# A nanobody against a Terriglobia GCN5-related N-acetyltransferase

The starting nanobody lay across an exposed strand and a neighboring helix of its target, a GCN5-related N-acetyltransferase from Terriglobia. All structures and binding effects described here were computed, not measured.

Target sequence: MTETRIRPATSADIATVVRHRQQMFADMGRGTRADLDAMGTTTTTYLRDAMPAGRYQGWLAETAEGRVVAGVGIAIVAWPGSPDDLAPRRGWVINVYTEAEYRRRGIAKRLMEMLVEWCRANGFGSVALHASPLGRALYEGIGFKPTNEMRLKL

Starting nanobody: QVQLQESGGGLVQAGGSLRLSCAASGNTFNILIYGWYRQAPGKERELVASIFIDGSADYADSVKGRFTISRDNAKNTVYLQMNSLKPEDTAVYYCAASTAVWLGGSGSMEDDADYWGQGTQVTVSS

The two are predicted to dock like this:
Amino acid sequence: MTETRIRPATSADIATVVRHRQQMFADMGRGTRADLDAMGTTTTTYLRDAMPAGRYQGWLAETAEGRVVAGVGIAIVAWPGSPDDLAPRRGWVINVYTEAEYRRRGIAKRLMEMLVEWCRANGFGSVALHASPLGRALYEGIGFKPTNEMRLKL
Amino acid sequence: QVQLQESGGGLVQAGGSLRLSCAASGNTFNILIYGWYRQAPGKERELVASIFIDGSADYADSVKGRFTISRDNAKNTVYLQMNSLKPEDTAVYYCAASTAVWLGGSGSMEDDADYWGQGTQVTVSS
Repeated sequence: MTETRIRPATSADIATVVRHRQQMFADMGRGTRADLDAMGTTTTTYLRDAMPAGRYQGWLAETAEGRVVAGVGIAIVAWPGSPDDLAPRRGWVINVYTEAEYRRRGIAKRLMEMLVEWCRANGFGSVALHASPLGRALYEGIGFKPTNEMRLKL
Repeated sequence: QVQLQESGGGLVQAGGSLRLSCAASGNTFNILIYGWYRQAPGKERELVASIFIDGSADYADSVKGRFTISRDNAKNTVYLQMNSLKPEDTAVYYCAASTAVWLGGSGSMEDDADYWGQGTQVTVSS
């Protein structure tokens, strides 16, 4: 296991989080450079509002030298609850990214495990994500299960 | 923005027990790890025990087996149960909290925590 320092992302880290999101989609082969630049703008606007409002919480992993090498975030919305989960909030994990040279060292797993425990400690009854093919085995190994979510492209 | 308030200190005979409490208030949802430190007169402050957000705990060798750290997330409170107390445990005990942690195995406390309580005196008489 690689030793890393985990810390909260702050507004000073927005550029880094945006880059992680852009690179995550690029690695999946999704979007042109122009598409990713446009998403970078919308992501920046989102984070500037959501971070101070508590509707986005992020963490970054650093080497001992202070270089950011990975990150994870959660988008948080107020929710009416359900009979099996009365919590007044739901969370969607986004921006899970590890720099290529730091992959397969357990960093993403440790970040996700920390995030799950954080959710448990902060009154979440569940947490969700949209799994990439490359991330699916990791998420299933932590205990994520597929659901019946349906999506219609408009 | 986080405030930590210790309680539970006092005078106790050797072999006795005390339970320290640390109530956290303010913007606590970013805290990943809590710790108890102590500082005896003329000595450097030392980490005694820490508890990571997953519930795993680490202890200094000098207190292992005698002290137990725990947390109650609903109350935002951290406890240090101190059993089999010795005169060398005499110190001011400080609650500390950090938003950052080292992850090489279980989470571990940084030497310089983000937030500190004012301290509570523990005195163990022979």

Residues are numbered sequentially along each chain, not by an antibody scheme. The binder's CDR3 ran beside the target's N-terminal strand, with Val101 and Leu103 making backbone hydrogen bonds to target Ile6 and Thr4. Binder Trp102 rested against target Glu3, Thr4, Arg5 and Ala64, and binder Glu110 formed a salt bridge with target Arg5. CDR1 and CDR2 covered the target helix bearing Met114, Glu117 and Trp118. Each mutant was built on the best design so far and compared with it.

## The CDR3 strand and the CDR2 helix contact

Changing leucine 103 to histidine and glycine 104 to methionine in CDR3 was predicted to impair binding severely. The leucine had lain against target Ile6 and Arg110, while the glycine only grazed target Met1 and Glu3. The mutant had no reliable pose. A polar ring may suit the leucine's site poorly, but the two mutations were not separated.

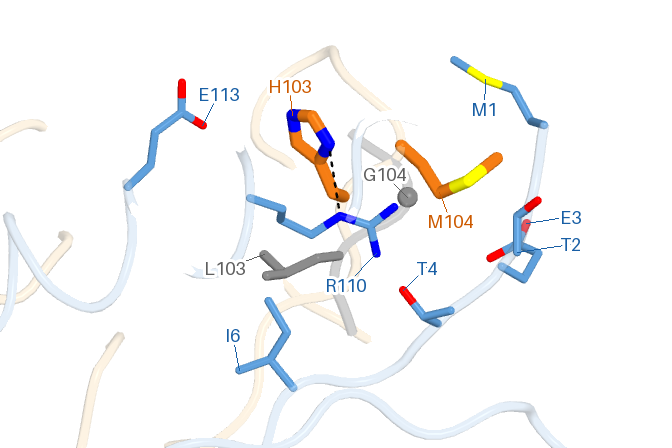
Leucine 103 to histidine and glycine 104 to methionine near target Thr4, Ile6 and Arg110, with old side chains gray, new ones orange and target residues blue. Dashes in these pictures mark polar contacts in a single prediction; a bond that most other predictions lack is treated as absent in the text.

Mutating isoleucine 53 to tryptophan in CDR2 was expected to reduce affinity sharply. The isoleucine had sat against Glu117, Trp118 and Ala121 of the target helix, and the mutant could not be placed with confidence. The indole was probably too bulky there.

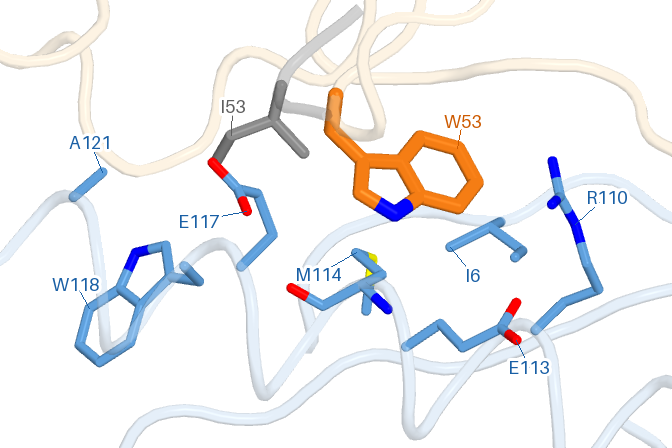
Isoleucine 53 to tryptophan beside target Glu117, Trp118 and Ala121.

With aspartate 58 to asparagine in CDR2 and glycine 104 to asparagine in CDR3, predicted binding was improved. Position 58 made no lasting target contact before or after, and Asn104 only brushed target Met1. Binder Ala100 gained packing against target Arg5, but these small shifts do not clearly explain the result or credit either mutation. Both were carried forward.

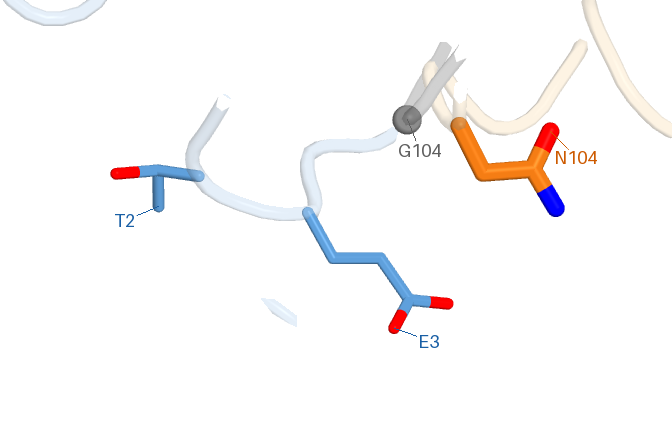
Glycine 104 to asparagine near target Thr2 and Glu3.

The CDR3 pair of leucine 103 to aspartate and serine 108 to phenylalanine was computed to be highly unfavorable. No dependable pose emerged. The serine had made no steady target contact, so suspicion fell on the carboxylate placed beside the target's hydrophobic Ile6.

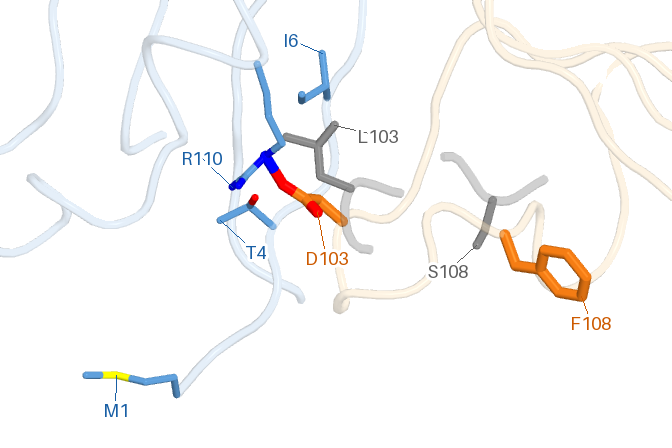
Leucine 103 to aspartate and serine 108 to phenylalanine, with target Thr4, Ile6 and Arg110.

Swapping isoleucine 53 to leucine was expected to hurt. Leucine still touched target Glu117 and Trp118 but no longer reached Ala121, and binder Glu110 lost its packing on target Arg5. Since the two side chains are isomers, the position of the branch seemed to matter.

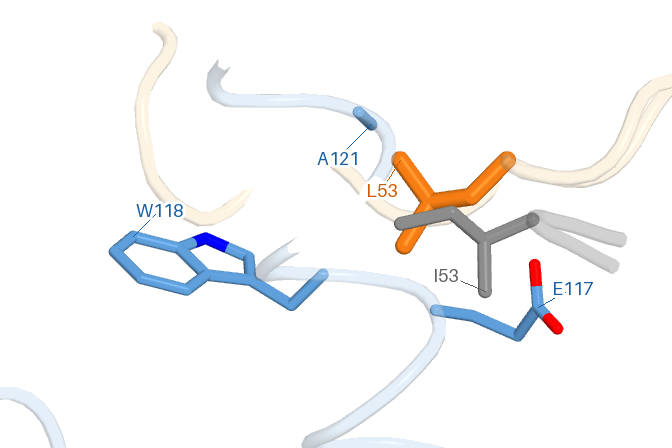
Isoleucine 53 to leucine against target Glu117, Trp118 and Ala121.

## The CDR3 loop and its strand contacts

Changing glycine 105 to glutamate was predicted to impair binding. The glycine backbone had hydrogen-bonded to target Arg110, whereas the glutamate lay against target Met1. Binder Gly107 and Met109 picked up contacts with that arginine, and Val101 with target Met114. However, binder Glu110 lost its salt bridge to target Arg5, and Ile53 left target Ala121. Removing a flexible glycine apparently rearranged the loop.

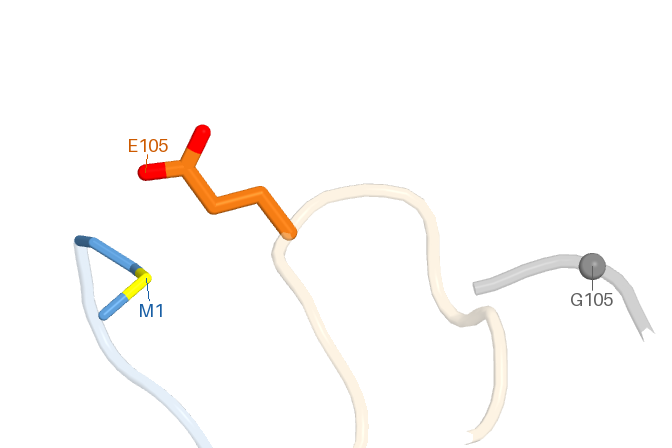
Glycine 105 to glutamate near target Met1, with the old binder laid onto the new pose.

Combining aspartate 54 to serine in CDR2 with leucine 103 to aspartate was expected to reduce affinity greatly. Asp54 had rested against target Glu117, and Leu103 against target Ile6 and Arg110. The mutant gave no trustworthy pose, so any benefit from removing an acid next to the target glutamate could not be judged.

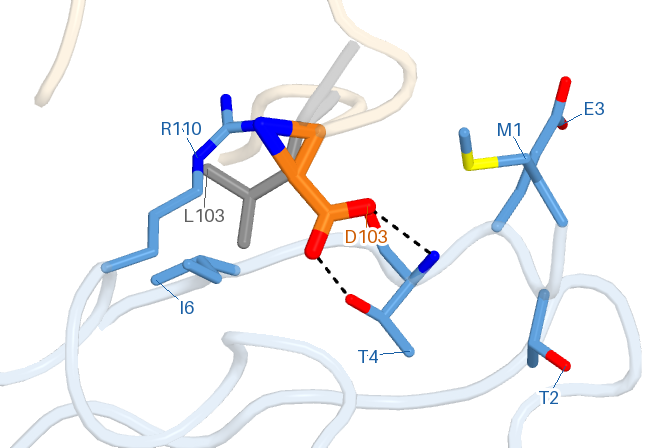
Leucine 103 to aspartate among target Thr4, Ile6 and Arg110.

For glycine 107 to valine with serine 108 to phenylalanine, predicted binding was reduced. The glycine had grazed target Arg110, and neither new side chain held a target contact. The salt bridge to target Arg5 passed from binder Glu110 to Asp112. A branched valine may have restricted the loop, though it was not tested alone.

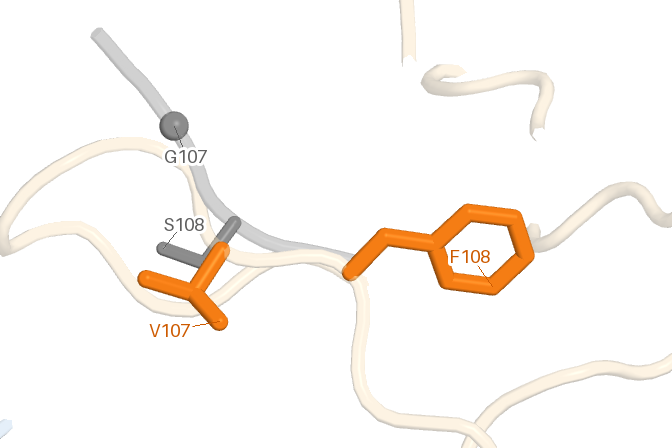
Glycine 107 to valine and serine 108 to phenylalanine, with the old binder laid onto the new pose and no target residue close enough to draw.

A single mutation, leucine 103 to glutamate, was computed to be strongly unfavorable. The leucine's contacts with target Thr4, Ile6 and Arg110 gave way to an uncertain pose. An acid might seem a natural partner for that arginine, but the site appeared to need nonpolar packing more.

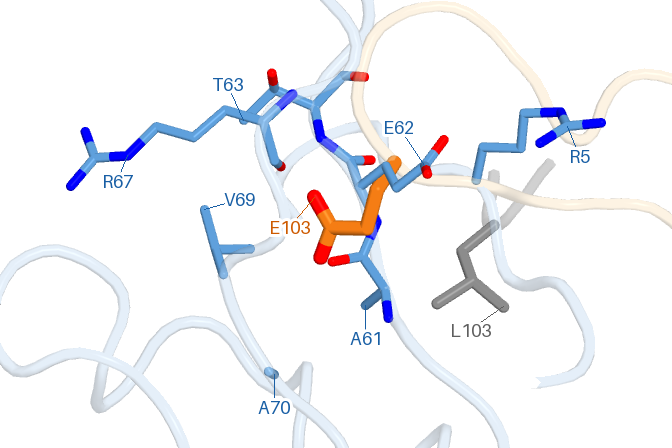
Leucine 103 to glutamate, with the mutant laid onto the earlier design's pose and target Arg5, Glu62, Thr63 and Arg67 drawn.

Mutating alanine 100 to leucine was predicted to impair binding heavily. The alanine's methyl group had fitted against Arg5 and Arg7 on the target strand, and the mutant found no convincing pose. A larger side chain probably held the two backbones apart.

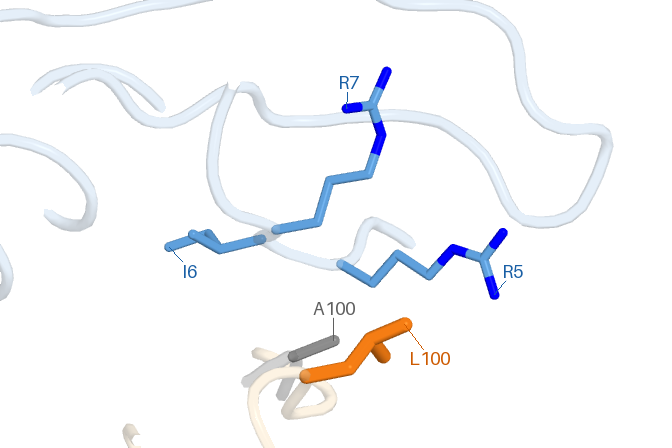
Alanine 100 to leucine beside target Arg5, Ile6 and Arg7.

Together, isoleucine 53 to leucine and leucine 103 to aspartate were expected to hurt badly. These positions had contacted the target helix and strand, and the mutant could not be positioned reliably. Leu53 alone had kept a pose, which pointed to the aspartate as the larger problem.

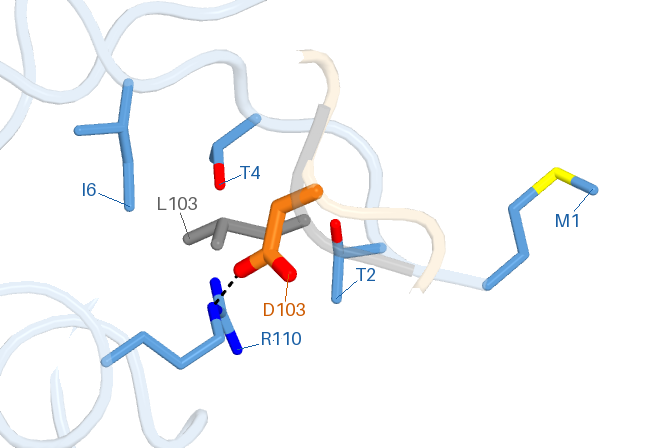
Leucine 103 to aspartate near target Met1, Thr4, Ile6 and Arg110.

Changing leucine 103 to glutamine was expected to reduce affinity. Glutamine kept the backbone pairing with target Thr4, added hydrogen bonds to target Thr4, Arg105 and Arg110, and packed against target Ile107 and Arg110. It lost target Ile6, however, and binder Trp102 lost target Ala64, while binder Asp54 sat close to the like-charged target Glu117. The neutral amide cost less than glutamate had, but its hydrogen bonds apparently could not replace hydrophobic packing.

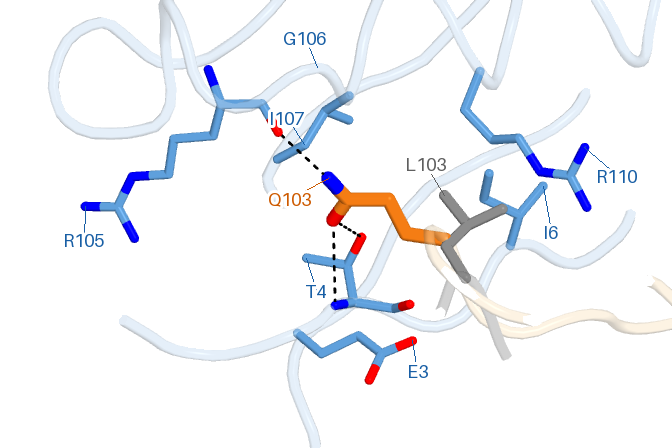
Leucine 103 to glutamine with target Thr4, Ile6, Arg105, Ile107 and Arg110.

## CDR1 and the contacts along helix and strand

Phenylalanine 29 to serine in CDR1, paired with serine 108 to phenylalanine in CDR3, was predicted to improve binding. The old ring at 29 had leaned on target Gln57. Serine gave that up, kept the backbone hydrogen bond to target Trp118 and added one to target Asn122. Binder Asn30 lost target Pro8 and Gln57, and Ile53 lost target Ala121.

Phe108 made no steady target contact, but binder Asn104 gained a hydrogen bond to the target's Thr4 backbone, and Asp112 a salt bridge to target Arg5. The nanobody may have settled closer to the strand, though neither mutation could take sole credit. Both were kept.

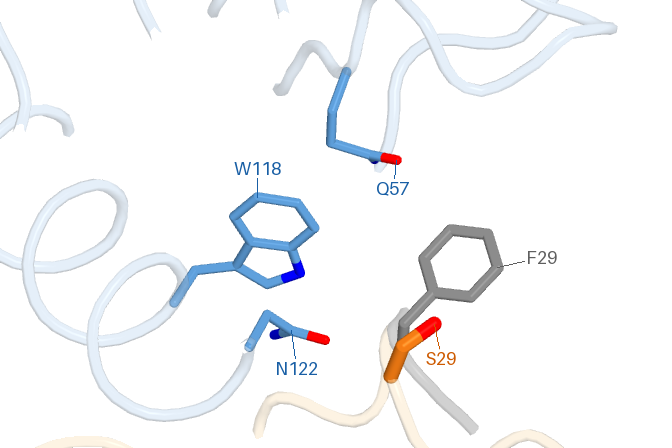
Phenylalanine 29 to serine near target Gln57, Trp118 and Asn122.

With isoleucine 53 to leucine and serine 106 to glycine, predicted binding was reduced. Leucine touched target Glu117 and Trp118 just as isoleucine had, and CDR3 position 106 stayed clear of the target. Binder Ser29 lost its bond to target Asn122, and Asn104 switched from target Thr4 to Thr2. New bonds from binder Asn30 to target Gln57 and Leu103 to target Arg110 evidently did not compensate.

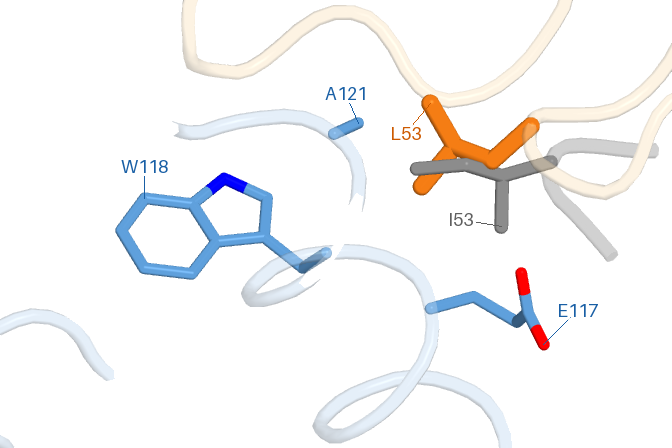
Isoleucine 53 to leucine alongside target Glu117, Trp118 and Ala121.

The combination of isoleucine 53 to leucine and alanine 100 to phenylalanine was computed to be very unfavorable. No credible pose remained. As with leucine at 100, crowding against target Arg5 and Arg7 was the likely cause, even though aromatic rings often stack well on arginine.

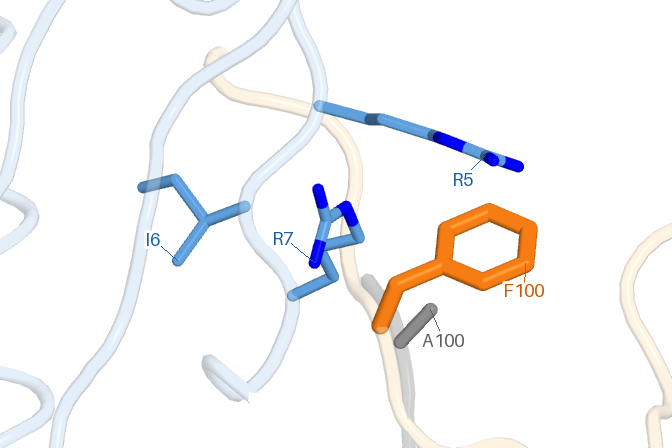
Alanine 100 to phenylalanine next to target Arg5, Ile6 and Arg7.

## CDR3 and the target's N-terminal end

Changing leucine 103 to aspartate and serine 106 to glycine was expected to reduce affinity drastically. The leucine had packed against target Thr4, Ile6 and Arg110, while the serine had no stable partner. The mutant's pose was unresolved, suggesting that extra loop flexibility did not accommodate the charge.

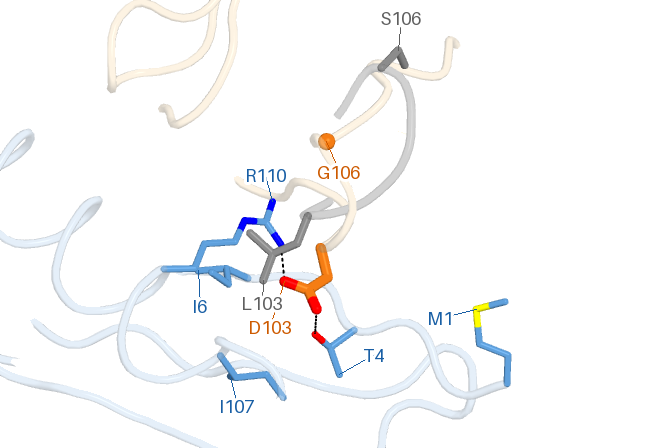
Leucine 103 to aspartate and serine 106 to glycine, with target Thr4, Ile6, Ile107 and Arg110.

Mutating methionine 109 to lysine was expected to enhance affinity. The methionine had made no persistent target contact, whereas the lysine formed a salt bridge with Glu3 in the target's N-terminal loop. Other contacts held, so the new charge pair was the probable source of the gain. The mutation was carried forward.

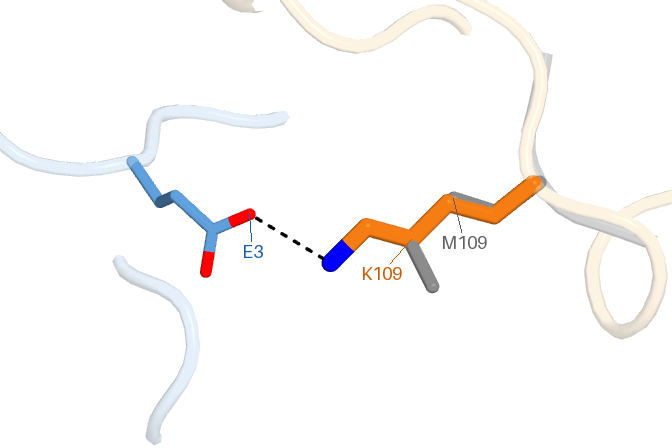
Methionine 109 to lysine with target Glu3.

On the Lys109 background, leucine 103 to aspartate with serine 106 to glycine was predicted to impair binding severely. This mutant did have a pose, in which Asp103 kept the backbone pairing, made further hydrogen bonds to target Thr4 and formed a salt bridge with target Arg110. But the packing on target Ile6 disappeared, as did binder Asn104's bond to target Thr4, and position 106 still had no steady contact. The salt bridge probably could not repay the lost hydrophobic contact and the cost of stripping water from a carboxylate.

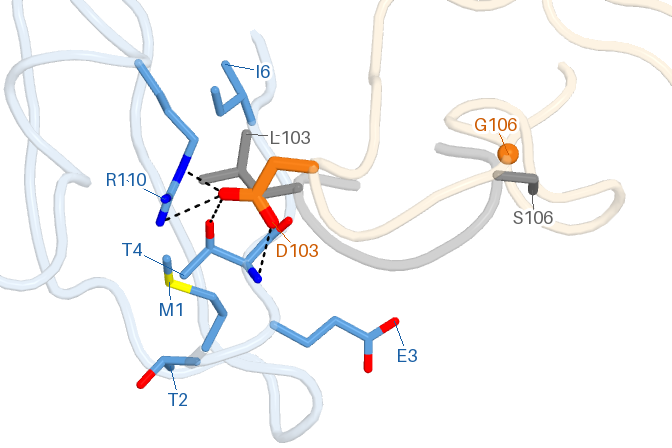
Leucine 103 to aspartate and serine 106 to glycine near target Glu3, Thr4, Ile6 and Arg110.

## The whole interface

The best design overall carried phenylalanine 29 to serine, aspartate 58 to asparagine, glycine 104 to asparagine, serine 108 to phenylalanine and methionine 109 to lysine. Its predicted binding was greatly improved over the start, and its interface was modelled with confidence.

Final nanobody: QVQLQESGGGLVQAGGSLRLSCAASGNTSNILIYGWYRQAPGKERELVASIFIDGSANYADSVKGRFTISRDNAKNTVYLQMNSLKPEDTAVYYCAASTAVWLNGSGFKEDDADYWGQGTQVTVSS

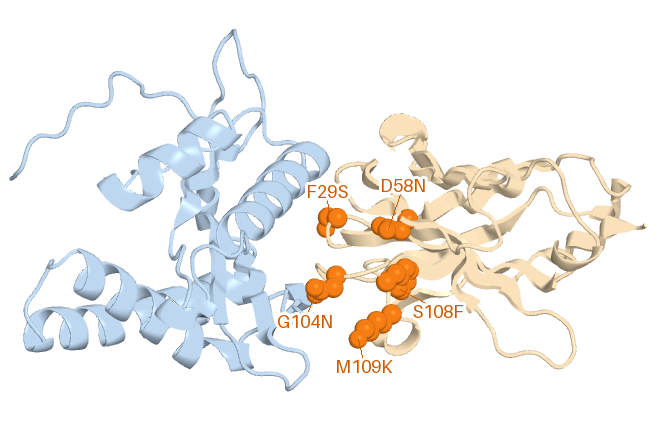
The final complex, with the target pale blue, the binder pale orange and side chains that differ from the start as orange spheres.

The predictions favored a CDR3 that paired with the target strand through the backbones of Val101 and Leu103, with Trp102 spread over target Glu3 to Arg5 and Ala64. Position 100 needed to stay small between target Arg5 and Arg7, and position 103 preferred hydrophobic leucine against target Ile6. Charge was best placed around this core, with binder Lys109 meeting target Glu3 and binder Asp112 meeting target Arg5.

Along the helix, the models favored isoleucine at binder position 53 by target Glu117, with binder Leu32 and Phe52 on target Met114. Position 29 kept its backbone bond to target Trp118 without needing an aromatic ring. The changes to avoid, by these predictions, were bulk at 100, tryptophan or leucine at 53, replacement of the glycine at 105 and possibly 107, and above all a polar or acidic side chain at 103.